Tuning a minibinder against a universal stress protein

An arginine stands out among the leucines of a helix in the target, a universal stress protein from Anaerovibrio. This helix and the nearby final strand of the chain form much of the site facing a 92-residue minibinder. All structures and binding changes described here come from computation, not from measurement.

Target sequence: MCKILVPVDGSEESEKAIEQAVRLAKLEPGKLIFMYVVNIQQAAISVHLCQEIIDSLTEEGNRILGEIKESLPEGLECETVLDVGIPYEKIVDYAKDNATDLIVMGSRGLSLVEGILMGSVSRNVLEQAPCSVLIAK

Starting binder: DEEELIVAFLALVLRILPRLRERAKERGAGSPVVAIIYDDDENGEITLTVILRFGGEFASYELDEADVRNPDRTIAELEEALDDLPDRVRRR

In the starting model, the binder's first helix lies against target Arg23, Leu24 and Leu27, and its first strand pairs with the target strand through Val133 and Ile135. Every change is made in the binder. Each candidate is built on and compared with the current lead, initially the starting design, and its changes are kept only if it takes the lead.

1. The candidate combining P32L, I37E and E57Q underperforms in silico. Loop residue Pro32 grazes target Cys131 and its neighbors, whereas leucine finds no lasting contact. On the first strand, Glu37 gains a salt bridge to target Lys137, while position 57, on the third strand, stays off the interface. The binder also repositions, and no single change can be blamed.

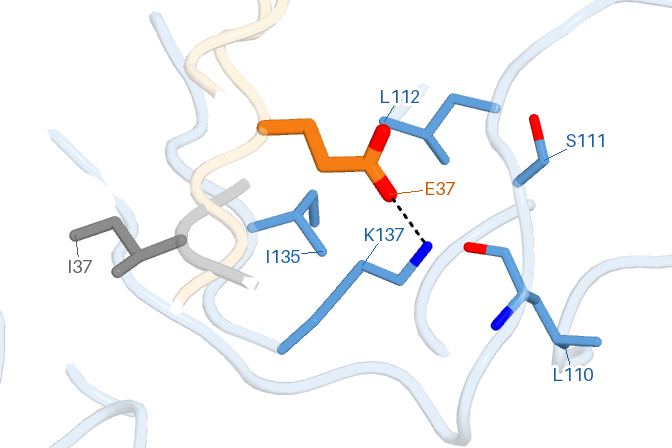
I37E with target Leu112, Ile135 and Lys137, the old binder overlaid on the new pose; the old side chain is gray, the new one orange and the target blue. Each close-up shows one of several predicted models, with close polar atoms joined by dashes; the description keeps to bonds found in a majority of the models.

2. L17F, in the first helix, is expected to enhance affinity. Leucine rests against target Leu102 and Ser132; phenylalanine keeps these contacts and reaches Val133 and Leu134 as the binder settles differently. The larger ring probably covers this mostly hydrophobic patch more fully. The candidate becomes the current lead.

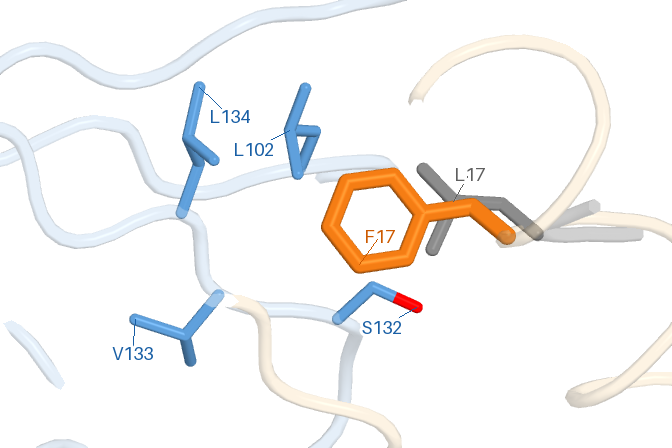
L17F with target Leu102, Ser132, Val133 and Leu134.

3. For P18R, the predicted effect is positive. Proline makes no persistent target contact, while arginine just reaches target Glu28. Charge attraction may help, as may removing a proline, which cannot donate a backbone hydrogen bond, from the helix. Arg18 joins Phe17 in the current lead.

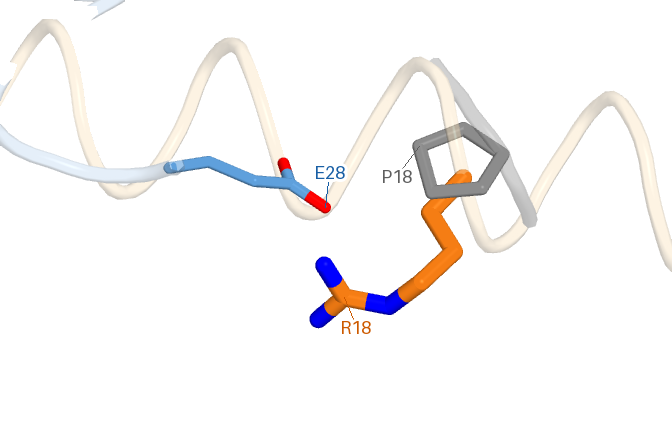
P18R with target Glu28.

4. Together, E3Q, Y38E and I51W are predicted to be strongly deleterious. Near the start of the helix, neutral Gln3 loses the salt bridge to target Arg23. On the first strand, Glu38 gives up tyrosine's contact with target Gln20 and its backbone hydrogen bonds to Ile135 and Lys137. Trp51, on the second strand, newly leans on target Ile116, but the individual effects cannot be separated.

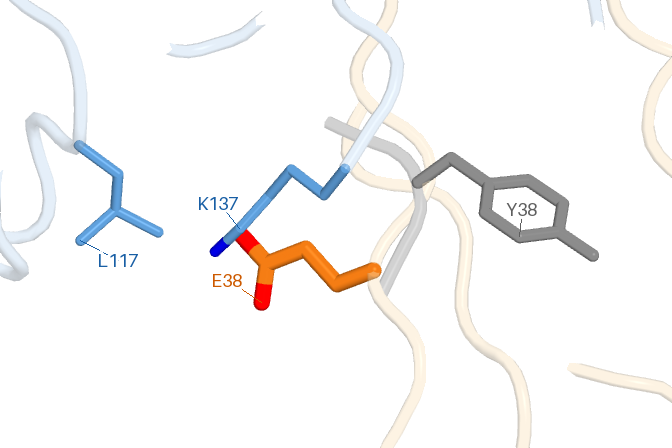
Y38E with target Leu117 and Lys137, the old binder overlaid on the new pose.

5. I37A is expected to reduce affinity sharply. Isoleucine lies against target Met118 and Ile135; alanine meets Ile116 and Ile135 instead, and neighboring binder Tyr38 loses its backbone hydrogen bond to Ile135. A methyl group may be too small to fill this space and steady the paired strands.

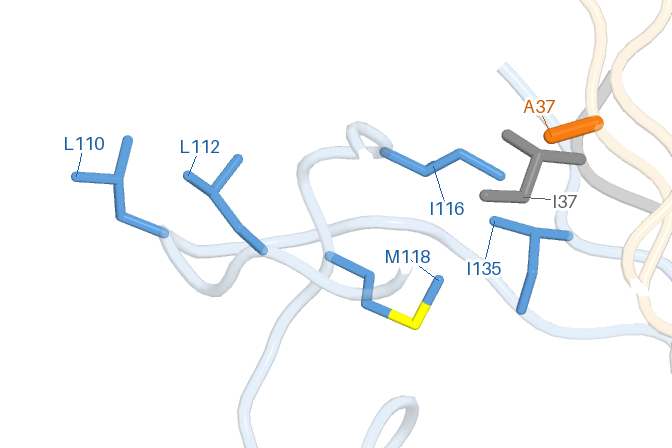
I37A with target Ile116, Met118 and Ile135.

6. A candidate carrying I6T, R21T and I37W underperforms by a wide margin in silico. In the helix, Thr6 still touches target Arg23, and Thr21 forms a hydrogen bond to Ser132, which arginine only brushes. Trp37 trades target Met118 for Leu117 and Lys137, while binder Leu10, Val13 and Phe58 lose contacts. The bulky indole may disturb the fit, though it is not tested alone.

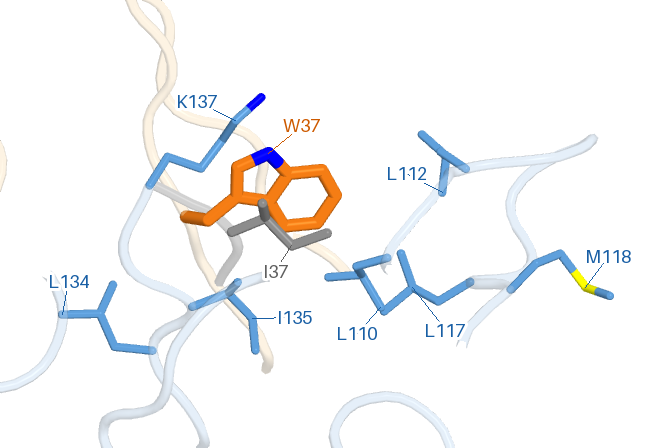
I37W with target Leu117, Met118, Ile135 and Lys137.

7. Y38F is predicted to be neutral. Phenylalanine preserves the contact with target Gln20 and the backbone bonds to Ile135 and Lys137, suggesting that the tyrosine hydroxyl adds little. Binder Arg53 loses hydrogen bonds elsewhere without evident cost. The current lead keeps tyrosine.

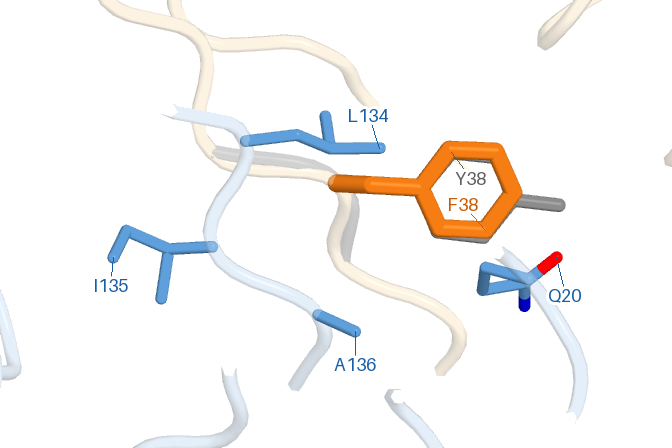
Y38F with target Gln20, Leu134, Ile135 and Ala136.

8. With L10E, V13A and F58M, the predicted effect is strongly negative. In the helix, Glu10 bonds to target Gln20 and Arg23 but abandons Leu24, and Ala13 falls short of Leu134. On the third strand, Met58 exchanges target Leu126 and Glu127 for Glu114. Binder Glu3, Ile6 and Val7 also lose their hold on the target helix, so the new polar bonds seem a poor trade for the lost contacts.

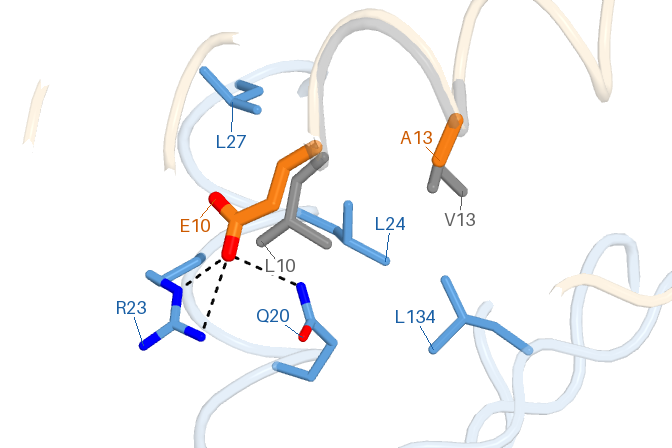
L10E and V13A with target Gln20, Arg23, Leu24 and Leu134.

9. F17Y, R21L and D40K together are expected to reduce affinity greatly. Tyr17 retains target Ser132 but loses Leu102 and Leu134, perhaps because a hydroxyl suits that nonpolar surface poorly. Leu21 drops arginine's faint contacts, and Lys40, on the first strand, loses aspartate's backbone bond to target Lys137, whose like charge may repel it. Any of these could contribute.

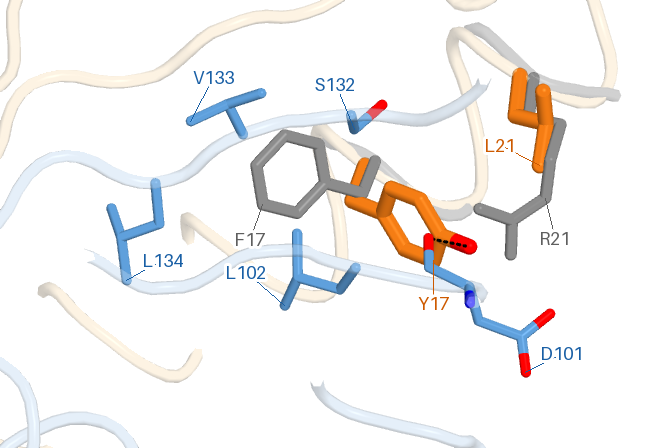
F17Y and R21L with target Asp101, Leu102, Ser132 and Leu134.

10. The combination of F9H, V13A and Y38F outperforms the current lead in silico. Helix position 9 has no regular target contact before or after. Ala13 only skims target Leu134, but Phe38 now lies against that leucine and keeps its backbone bonds. The ring may use room vacated by valine, since Y38F alone was neutral, but the credit cannot be assigned. All three changes are carried forward.

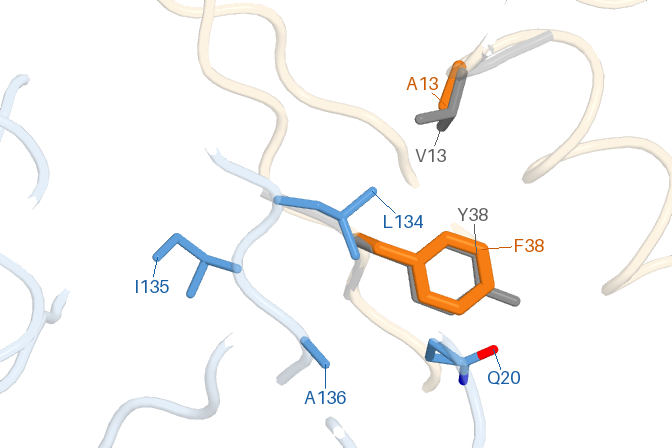
Y38F and V13A with target Gln20, Leu134, Ile135 and Ala136.

11. I37E, now on its own, is expected to leave affinity essentially unchanged. Glutamate loses target Ile116, keeps Ile135 and adds a salt bridge to Lys137. Unlike alanine, it may have enough length and a suitable charge to compensate. This hints that the first candidate suffered from its other changes, although its background differed. Ile37 stays.

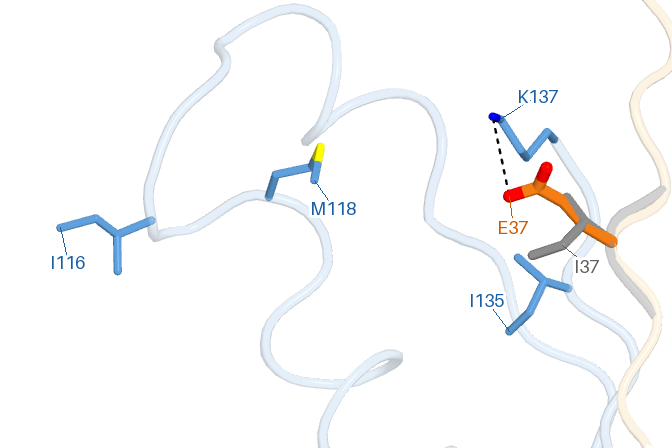
I37E with target Ile116, Ile135 and Lys137.

12. E3L is predicted to be deleterious. Glutamate lies along target Arg23 and forms a salt bridge with it, whereas leucine makes only glancing contact. No other contact is lost, so the charge pair is the likely cause, consistent with its loss in the candidate containing E3Q.

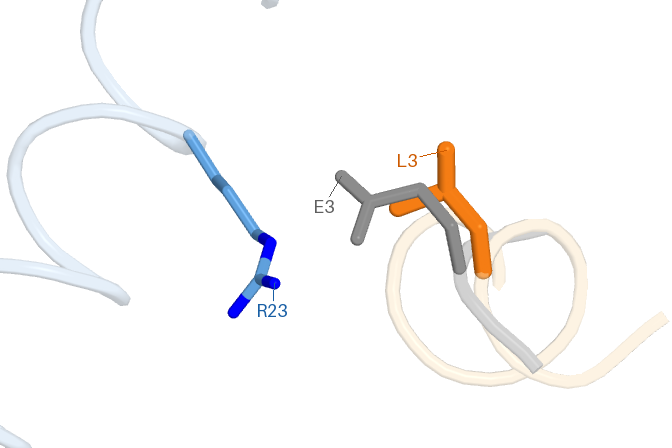
E3L with target Arg23.

13. The predicted effect of F38I is negligible. Isoleucine maintains the contacts with target Gln20 and Leu134, adds Ala136 and preserves the backbone bonds. A branched aliphatic side chain apparently serves as well as a ring, and Phe38 remains.

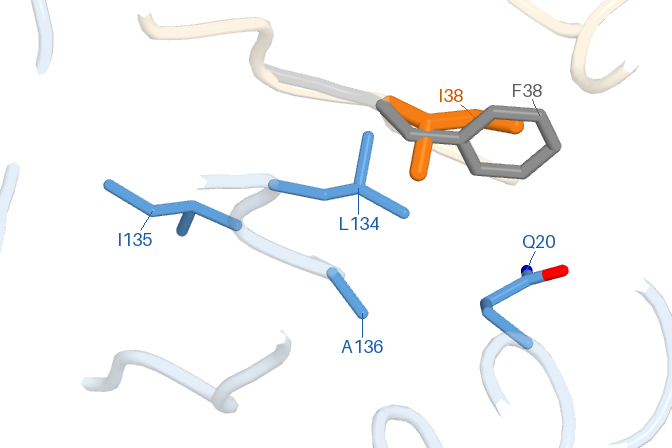
F38I with target Gln20, Leu134, Ile135 and Ala136.

14. V7F performs on a par with the current lead in silico. This helix position touches target Leu27 as valine, and also Arg23 and Lys26 as phenylalanine. Binder Glu3 fits less closely against Arg23, which may offset the added surface. The change is not kept.

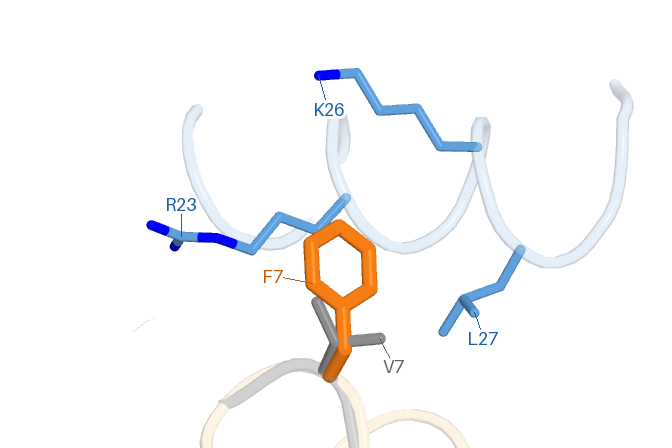
V7F with target Arg23, Lys26 and Leu27.

15. F38M is predicted to be neutral. Methionine gives up the side-chain contacts with target Gln20 and Leu134, yet the backbone bonds to Ile135 and Lys137 persist. Strand pairing, shared by every tolerated residue here and missing with Glu38, seems to matter more than side-chain shape.

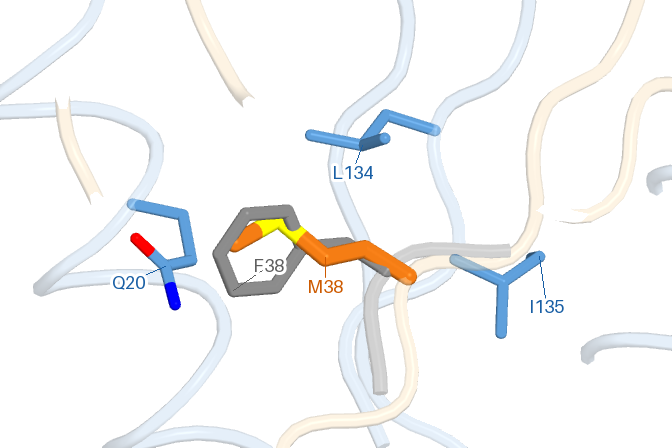
F38M with target Gln20, Leu134 and Ile135.

16. For V33I, on the first strand, no appreciable change in affinity is expected. Valine brushes target Ala129 and Cys131, and the longer isoleucine sits more firmly against Cys131. This small addition at the end of the pairing appears to count for little, and valine is retained.

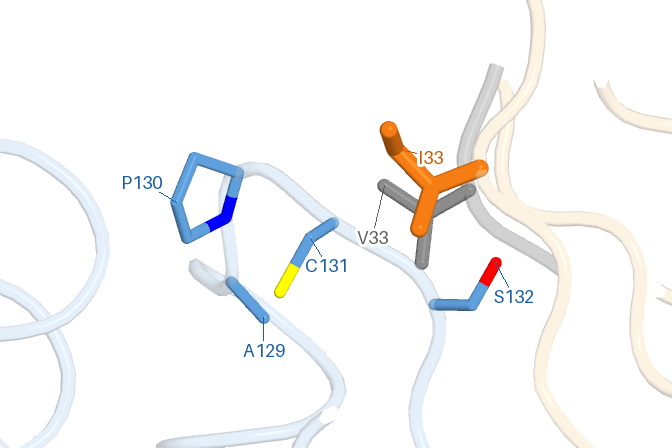
V33I with target Ala129, Pro130 and Cys131.

17. A11I matches the current lead in silico. Isoleucine turns a marginal helix contact with target Leu27 into a full one, while adjacent binder Leu10 loses target Gln20. Binder Val7 and Leu14 already cover Leu27, so further bulk may be redundant. Ala11 stays.

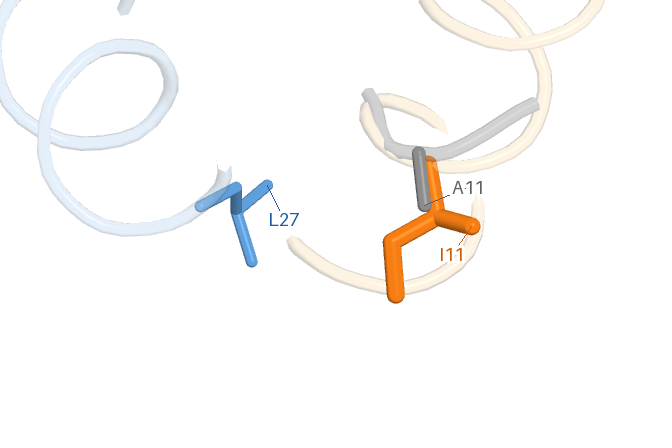
A11I with target Leu27.

18. F17Q is predicted to be highly deleterious. Glutamine forms a hydrogen bond to target Ser132 but loses the ring's contacts with Leu102, Val133 and Leu134. Read alongside L17F, this suggests that hydrophobic coverage is worth much more here than a polar bond.

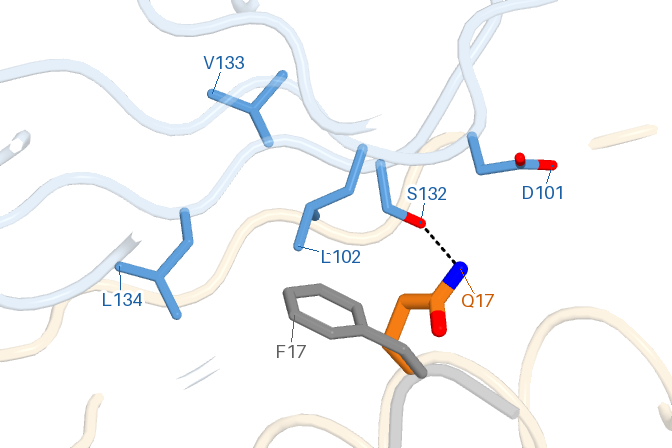
F17Q with target Leu102, Ser132, Val133 and Leu134.

The best design overall is candidate 10, carrying F9H, V13A, L17F, P18R and Y38F. It far outperforms the starting design in silico, and its interface is modelled with confidence, including a salt bridge from binder Arg18 to target Glu28.

Final binder: DEEELIVAHLALALRIFRRLRERAKERGAGSPVVAIIFDDDENGEITLTVILRFGGEFASYELDEADVRNPDRTIAELEEALDDLPDRVRRR

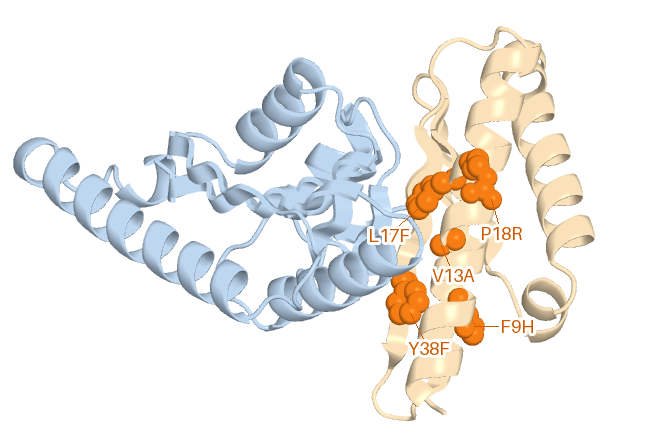
The whole final complex, with the target pale blue, the binder pale orange and side chains that differ from the start as orange spheres.

Against this target, the predictions favor a helix with a hydrophobic face and charged flanks. Binder position 17 prefers phenylalanine over target Leu102 and Leu134, and Val7, Leu10 and Leu14 cover target Leu24 and Leu27. Glutamate at position 3 complements target Arg23, and arginine at position 18 complements Glu28.

The predictions also favor intact backbone pairing from binder Val34 to Asp40 with target Val133, Ile135 and Lys137. Position 37 accepts isoleucine or glutamate, and position 38 tolerates tyrosine, phenylalanine, isoleucine or methionine. Binder Arg53 and Phe58 complete the modelled interface near target Leu126 and Glu127, though neither is tested alone.

The clearest things to avoid are glutamine at 17, alanine at 37 and loss of the negative charge at 3. Tyr17, Glu10, Trp37, Glu38 and Lys40 are suspect only from combined changes, and extra bulk at positions 7, 11 or 33 brings no predicted gain.